# Residue replacements in a minibinder against a plasmid stabilization system protein

The target was a plasmid stabilization system protein from Alphaproteobacteria.

Target sequence: MPKPWRLTRQAERSLVEIARWTLETFGPRQAEAYEADLIARCAAIAAGEAPSQDCRRLIDPDLPEDLRFTRAGQHFIVFVEMPDQVVVVDVLHSRSDLPRRLASLGPRKDPEQH

Starting binder sequence: SKYLMAISITTARRLRRNRPGLYDSYEDVLAGEAAEGEESEVDEEYAEQLKEFGLTIDDVENMSDEEFEEFLRKHFGEDWKQQ

Predicted complex (target, then binder):
């Protein structure tokens, strides 16, 4: 049996937002198919069937060492693999500012100045 | 739009069927602290949407895939995916 997989709340929000965006951009056929493919890719990651890369090495050296990513279409699925499960942390457009989008996962800075 | 609701319902159903649970954050993953029994905001929106059809999340979880596809066709049109 492949490992179970779970989401963070942020990853869940991202998946729903991607479905909505794809619907508005390409219509319901593409939205349904693309979302099914993203979710199937999460299952493939948990089954050990998807190659992945190290976020610290390829995105930002301040990110946690256990953080990995895999491309799925126009998005990166960002996850951590544990001995007993895979947890998807976020799903981000591949052309977004990945260091900035993932900054909250690195070392904590002093809180909020915004 | 009604197609936004169809996609939202379909996505939420798929997410619930394909994963056993959630974590509130990455920090909780590191701590080994899965979210216990707490609904996500996605689940809350899903439940609210289903109320328009007199359904609960449990009602949909008890549907076969064929029954769910028939529900979508009935309320959103036979051709909603072709738009």

All structures were computed, and the binding effects estimated from them have not been tested by experiment.

## 1. Tyr23→Glu/Ser40→Trp

In the starting design, binder loop residue Tyr23 lay against target Arg6, Thr8, Gln85 and Val87, hydrogen-bonded to Gln85, and paired its backbone with Leu7 and Arg9. Binder Ser40, in another loop, hydrogen-bonded to target Glu12.

Predicted affinity was far lower, and the starting design remained the current lead. The mutant could not be placed reliably on the target. Losing an aromatic ring from the target's strand surface was a plausible cause, as was crowding by tryptophan.

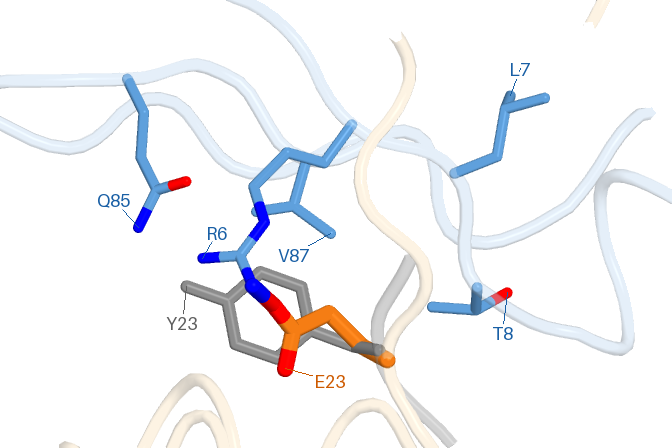
Tyr23→Glu beside target Arg6, Leu7, Thr8, Gln85 and Val87, with the old side chain gray, the new one orange and target residues blue. The close-ups each come from a single predicted structure, whose polar contacts are dashed; the discussion ignores those that don't recur across predictions.

## 2. Arg14→Tyr/Val42→Gly

Arg14, in the binder's first helix, formed a salt bridge with target Glu32 and touched Ala36 and Ile39. Val42, in its third helix, rested on target Glu12 and Val16.

By the model, this mutant was much less likely to bind, and it was dropped. No dependable binding geometry emerged. Tyrosine cannot supply a positive charge, while glycine removes packing and tends to loosen helices, so either could have been responsible.

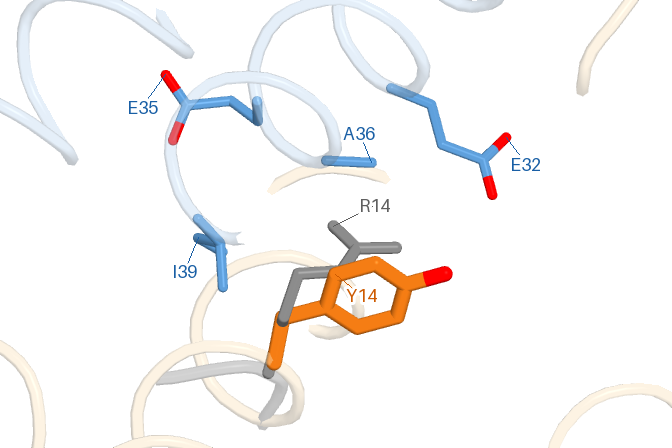
Arg14→Tyr with target Glu32, Glu35, Ala36 and Ile39.

## 3. Leu4→Ile

Leu4, near the start of the binder's first helix, contacted target Arg20 and Leu23.

Predicted affinity was essentially unchanged, and the replacement was not adopted. Ile4 touched only target Leu23, while binder Ser8 gained a hydrogen bond to target Arg20 and binder Val42 reached target Arg13. The two hydrophobic isomers apparently served about equally well.

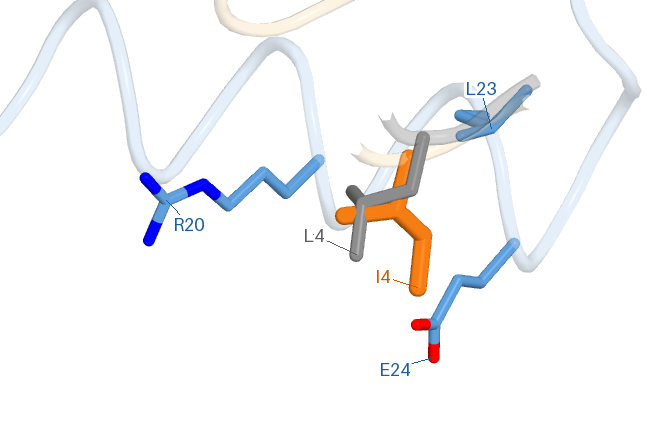
Leu4→Ile near target Arg20, Leu23 and Glu24.

## 4. Tyr26→Arg/Lys81→Trp

Tyr26, in the binder's second helix, sat against target Pro64, Val89 and Leu105 and hydrogen-bonded to Asp66. Lys81, in the binder's tail, paired its backbone with target Arg29 and touched Glu32.

The pair was predicted to destabilize the complex and was set aside. Arg26 formed a salt bridge with target Asp66 and touched Met82 but left the tyrosine's hydrophobic patch. Trp81 only grazed the target and lost the backbone bond. The new charge pair probably could not repay these losses.

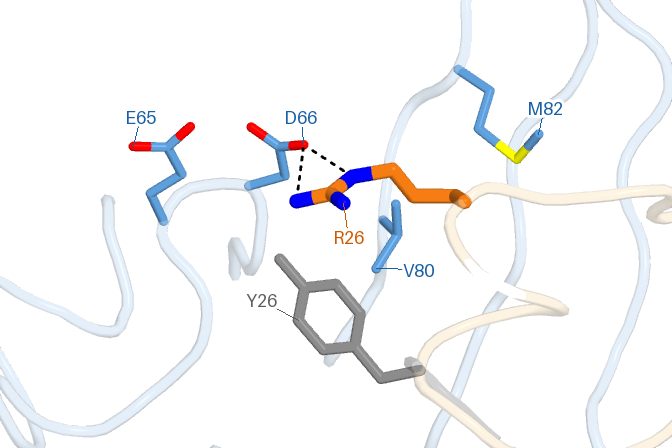
Tyr26→Arg, with the old binder laid onto the new pose, near target Glu65, Asp66, Val80 and Met82.

## 5. Thr10→Asn/Val42→His

Thr10, in the binder's first helix, hardly reached target Glu32, whereas binder Val42 sat directly on target Glu12 and Val16.

Predicted affinity fell steeply, so the current lead stood. The model gave no trustworthy pose from which to read contacts. Histidine may have fitted poorly in the space of a compact nonpolar group, although asparagine could also have weakened the first helix.

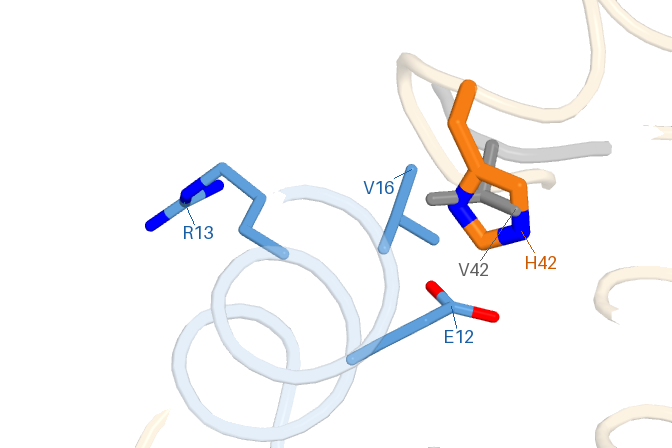
Val42→His with target Glu12, Arg13 and Val16.

## 6. Gly21→Thr/Ser40→Asp

Binder loop residue Gly21 made only marginal contact with target Arg6 and Leu7, and binder Ser40 hydrogen-bonded to target Glu12.

The model rated the mutant less likely to bind, and it was not kept. Thr21 touched target Arg6, and Asp40 formed a salt bridge with target Arg9 but sat near the negative Glu12. Binder Asn18 lost its backbone bond to target Trp5, and binder Glu41 its salt bridge to target Arg13. Charge repulsion and a less accommodating loop were both possible causes.

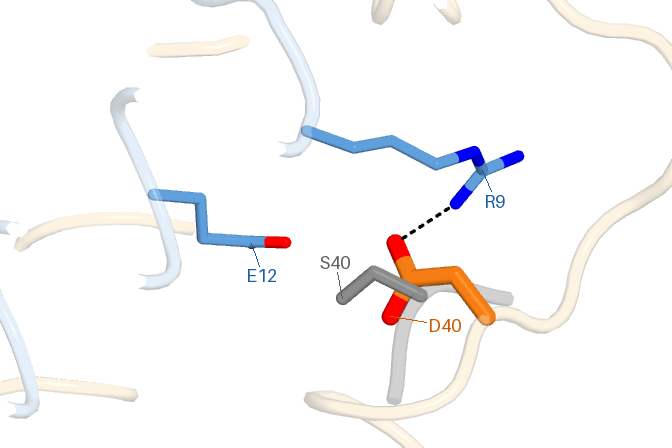
Ser40→Asp beside target Arg9 and Glu12.

## 7. Glu41→Tyr/Lys81→Arg

Glu41, in the binder's third helix, formed a salt bridge with target Arg13. Binder Lys81 bonded to the backbone of target Arg29 and lay against Glu32.

Predicted affinity was higher, and this mutant became the current lead. Tyr41 made a backbone hydrogen bond to target Glu12. Arg81 kept its backbone pairing and added a salt bridge with target Glu32, while binder Arg14 lost its own bridge to that residue. Arginine's longer reach may have suited the tail position, but the two replacements were not tested separately.

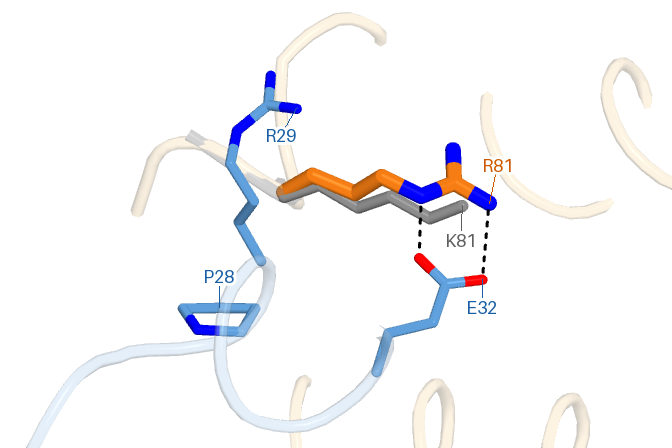
Lys81→Arg with target Pro28, Arg29 and Glu32.

## 8. Leu22→Pro/Trp80→Lys

In the current lead, binder loop residue Leu22 touched target Thr8 and Arg9, and Trp80 in the binder's tail covered target Pro28.

These replacements were predicted to destabilize the complex severely and were discarded. The bound arrangement was too uncertain to interpret. Proline may have distorted the loop running along the target's strand, and lysine would offer target Pro28 less nonpolar surface than an indole ring.

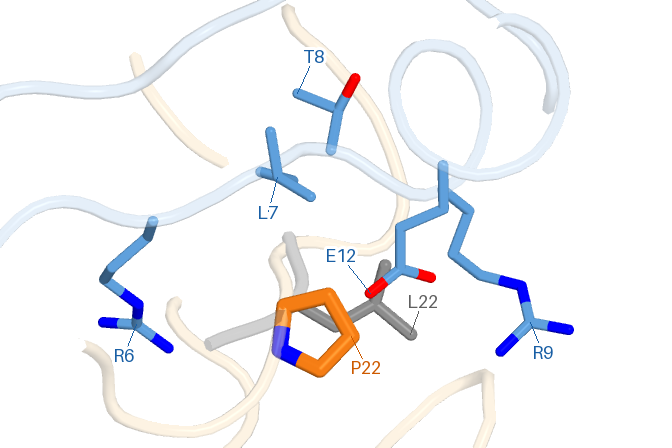
Leu22→Pro near target Arg6, Leu7, Thr8, Arg9 and Glu12.

## 9. Arg14→Val/Asn18→Val

Both positions lay in the binder's first helix, with Arg14 against target Ala36 and Ile39, and Asn18 against target Trp5 and Ile39.

The mutant had lower predicted affinity and was left behind. Val14 retained only target Ile39, and Val18 only target Trp5. Greater hydrophobicity seemingly did not compensate for valine's short reach and modest helix propensity.

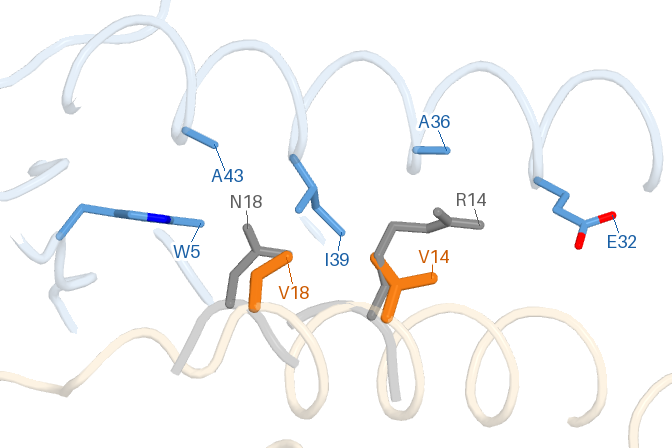
Arg14→Val/Asn18→Val with target Trp5, Glu32, Ala36, Ile39 and Ala43.

## 10. Pro20→Asp

Pro20, in the loop following the binder's first helix, leaned on target Trp5 and Leu7.

This single replacement was predicted to stabilize the complex and was carried forward. Asp20 touched target Pro4 and hydrogen-bonded to the backbone of Trp5 through both its main chain and its side chain. Proline has no amide hydrogen and restricts backbone angles, so replacing it probably let the loop pair more fully with the target's strand.

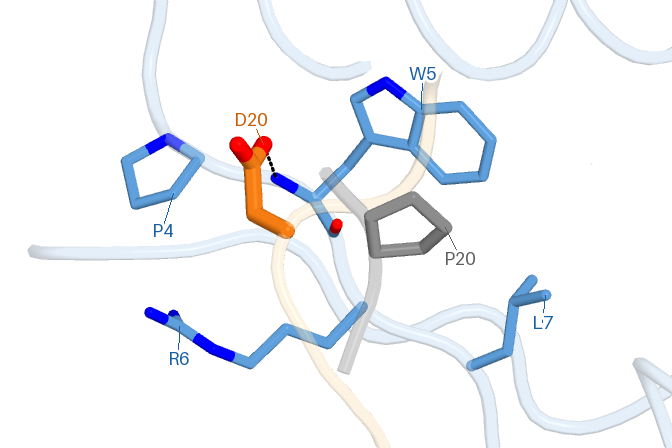
Pro20→Asp beside target Pro4, Trp5, Arg6 and Leu7.

## 11. Gly21→Trp/Leu22→Tyr

Binder Gly21 now shared a backbone hydrogen bond with target Leu7, and its neighbor Leu22 touched target Leu7 and Glu12.

Binding became far less likely, by the model, and the current lead was retained. Trp21 rested on target Arg6 without the backbone bond, and Tyr22 only skimmed the surface. Binder Thr11 and Val42 both lost target Val16. The large rings probably disrupted the loop's close fit and shifted the helices as well.

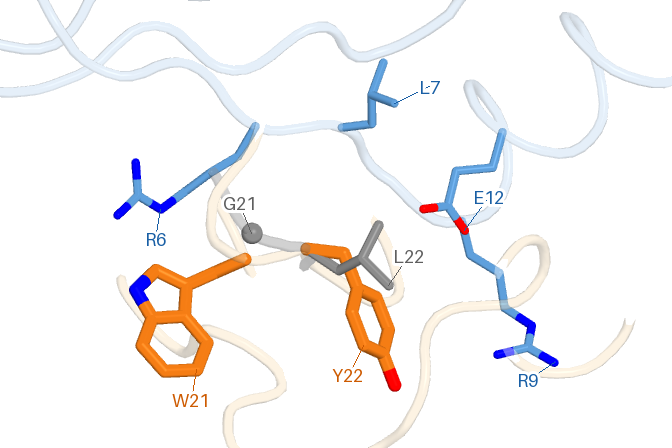
Gly21→Trp/Leu22→Tyr with target Arg6, Leu7, Arg9 and Glu12.

## 12. Leu4→Ile/Tyr41→Glu

Binder Leu4 contacted target Arg20 and Leu23. Binder Tyr41, here returned to its starting identity, lay against target Arg13.

Predicted affinity rose, making this mutant the current lead, with Asp20 and Arg81 still in place. Ile4 kept target Leu23, and Glu41 restored the salt bridge to target Arg13. Since Leu4→Ile alone had been neutral, the charge pair was an appealing explanation, but that earlier test used a different background and did not settle the credit.

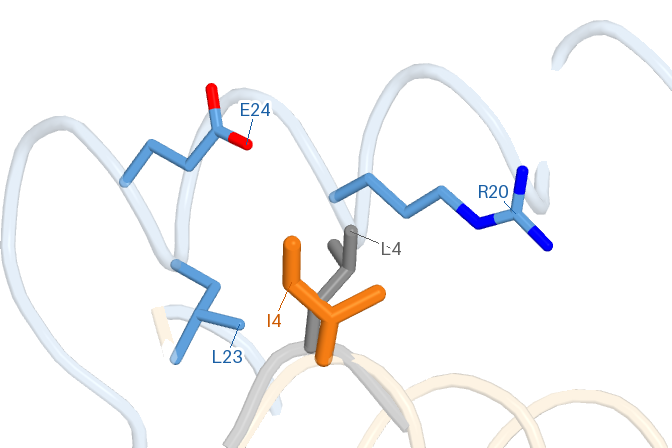
Leu4→Ile beside target Arg20, Leu23 and Glu24.

## 13. Thr11→Trp/Ser40→Arg

Thr11, midway along the binder's first helix, nestled among target Val16, Ala19 and Glu35. Binder Ser40 still hydrogen-bonded to target Glu12.

A large drop in predicted affinity ruled out this mutant. Trp11 hydrogen-bonded to target Glu35 but lost Val16, and binder Tyr3, Ile7 and Ser8 also lost contacts, suggesting that the ring displaced the helix. Arg40 gave up the bond to target Glu12 and brought positive charge close to target Arg9, which may have added to the cost.

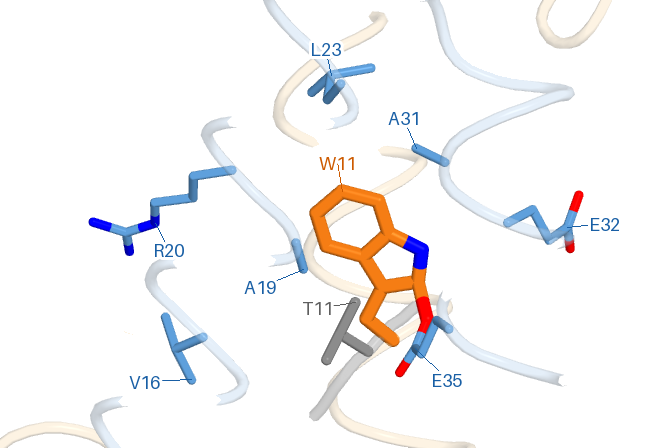
Thr11→Trp among target Val16, Ala19, Arg20, Leu23, Ala31, Glu32 and Glu35.

## 14. Ser40→Asp/Arg81→Lys

Binder Ser40 donated a hydrogen bond to target Glu12, while binder Arg81 held the backbone of target Arg29 and formed a salt bridge with Glu32.

The complex was predicted to be less stable, and neither replacement was kept. Asp40 again paired with target Arg9 while approaching the like charge of Glu12. Lys81 preserved the backbone bond but not the salt bridge. Either electrostatic change could have contributed.

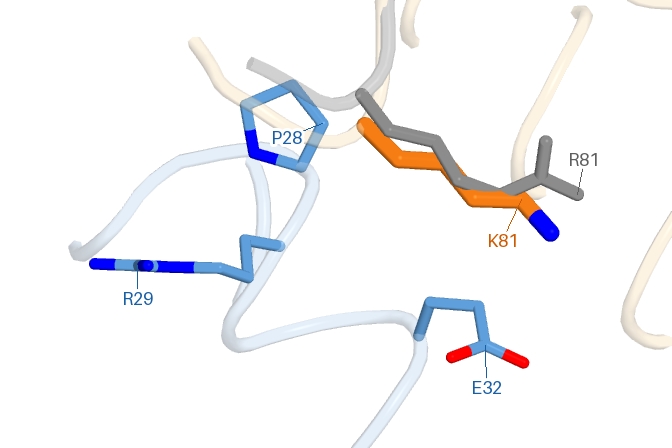
Arg81→Lys near target Pro28, Arg29 and Glu32.

## 15. Asp24→Gln/Gln83→Ile

Binder loop residue Asp24 formed a salt bridge with target Arg9, and the binder's terminal Gln83 rested on target Pro28.

By the model, the mutant was less likely to bind than the current lead, which stayed in place. Gln24 and Ile83 scarcely reached those respective partners. Neutralizing the acid beside target Arg9 was a reasonable explanation, though the terminal replacement may have mattered too.

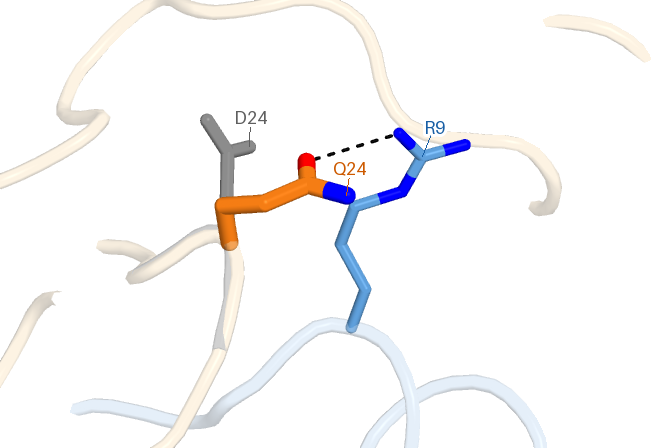
Asp24→Gln beside target Arg9.

## 16. Asn18→Phe/Asp20→Gln

Binder Asn18 touched target Trp5 and Ile39. Binder Asp20 lay against target Pro4 and Arg6 and hydrogen-bonded with Trp5 and Arg6.

Predicted affinity was much lower, and the mutant was rejected. Yet Phe18 had the same partners as asparagine, and Gln20 kept the hydrogen bonds, losing only the packing against target Arg6. The contacts did not explain so large a decline.

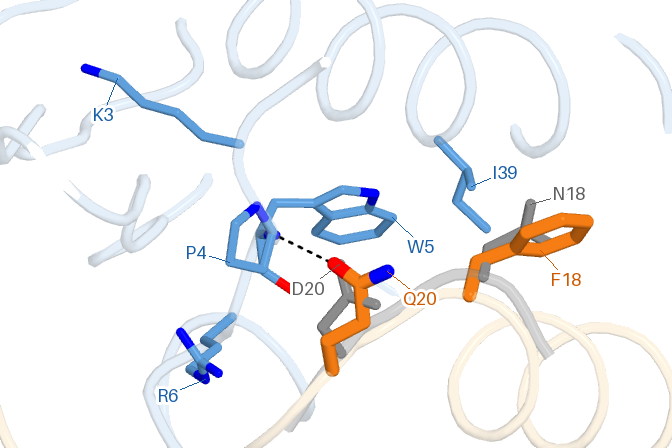
Asn18→Phe/Asp20→Gln with target Lys3, Pro4, Trp5, Arg6 and Ile39.

## 17. Ser40→Asp

Binder Ser40, the hydrogen-bond partner of target Glu12, was this time replaced on its own.

The replacement was predicted to destabilize the complex, so serine stayed. Asp40 once more formed a salt bridge with target Arg9 while sitting close to Glu12. Exchanging a hydrogen-bond donor for a repelling carboxylate apparently cost more than the bridge returned, which may also have affected mutants 6 and 14.

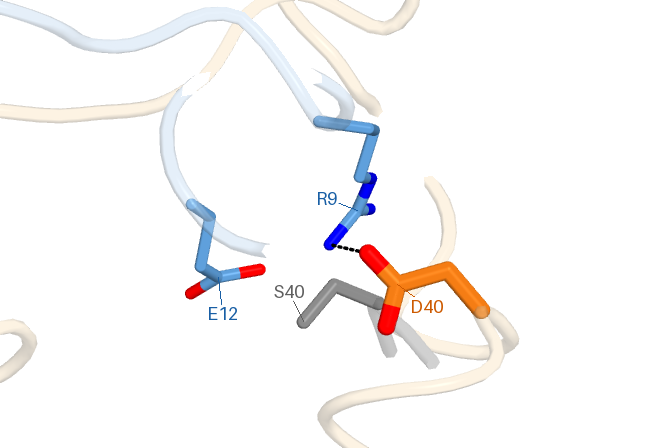
Ser40→Asp with target Arg9 and Glu12.

## 18. Tyr3→Trp/Ser8→Ala

In the binder's first helix, Tyr3 covered target Leu23 and Pro28, and Ser8 hydrogen-bonded to target Arg20.

Predicted affinity stayed about level, and the current lead was unchanged. Trp3 covered the same target residues, Ala8 made no persistent contact, and binder Glu45 lost its salt bridge to target Arg20. Either the polar links to that arginine contributed little or the replacements offset their loss.

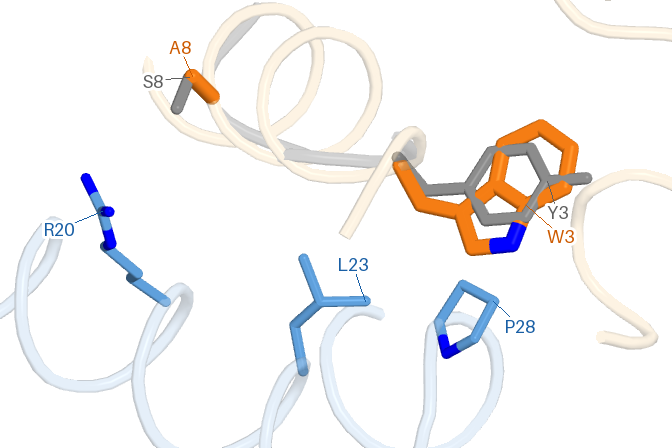
Tyr3→Trp/Ser8→Ala near target Arg20, Leu23 and Pro28.

## 19. Arg19→Trp/Gly21→Glu

Binder loop residue Arg19 lay across target Trp5 and Leu7 and formed a salt bridge with Glu12. Binder Gly21 paired with the backbone of target Leu7.

The model predicted strong destabilization, and the mutant was not retained. Trp19 touched target Trp5, Arg6 and Leu7 but could not form the salt bridge. Glu21 lost the backbone pairing, and binder Asp20 lost its hydrogen bonds to target Trp5. The loop appeared to have partly peeled away from the strand.

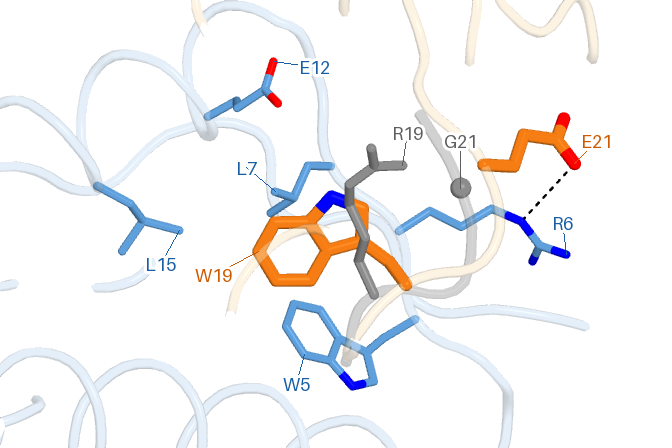
Arg19→Trp/Gly21→Glu with target Trp5, Arg6, Leu7, Glu12 and Leu15.

## The final design and what the predictions favor

Mutant 12 was the best design overall. It differed from the start by Leu4→Ile/Pro20→Asp/Lys81→Arg, with far higher predicted affinity and a confidently modeled interface.

Final binder sequence: SKYIMAISITTARRLRRNRDGLYDSYEDVLAGEAAEGEESEVDEEYAEQLKEFGLTIDDVENMSDEEFEEFLRKHFGEDWRQQ

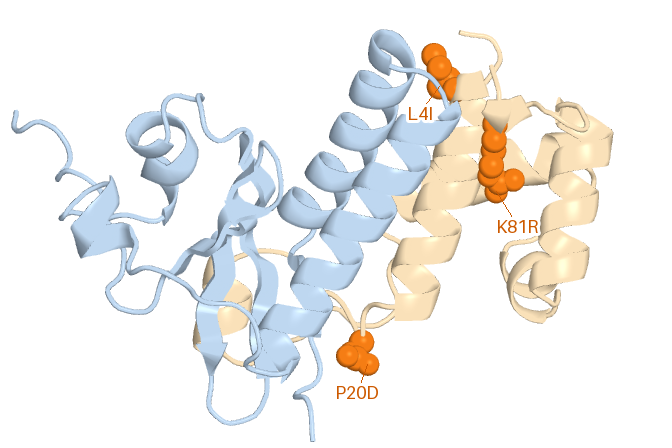
The whole final complex, with the target pale blue, the binder pale orange and side chains that differ from the start as orange spheres.

The predictions favored a binder loop, at positions 19 to 24, whose backbone paired with the target from Trp5 to Arg9. Aspartate in place of proline at binder position 20 was the only gain isolated by a single replacement. Every mutant that replaced binder Gly21, Leu22 or Tyr23 fared worse, suggesting a preference for glycine followed by aliphatic and aromatic side chains, although all these tests involved paired replacements.

Around that loop, the favored design matched the target's charges: binder Arg19 with target Glu12, binder Asp24 with target Arg9, binder Glu41 with target Arg13, and binder Arg14 and Arg81 with target Glu32. At binder position 40, the model preferred serine, a small neutral donor for target Glu12. Packing came from compact binder Thr11 and Val42 beside target Val16, and from aromatic binder Tyr26 and Trp80 on nonpolar patches. Binder positions 3 and 4, near target Leu23, tolerated similar hydrophobic residues.

The predictions argued against aspartate at binder position 40 and, less directly, against bulky rings at positions 11, 18, 19 and 21, proline in the pairing loop, and removal of the matched charges. A new salt bridge or a larger side chain did not by itself raise predicted affinity.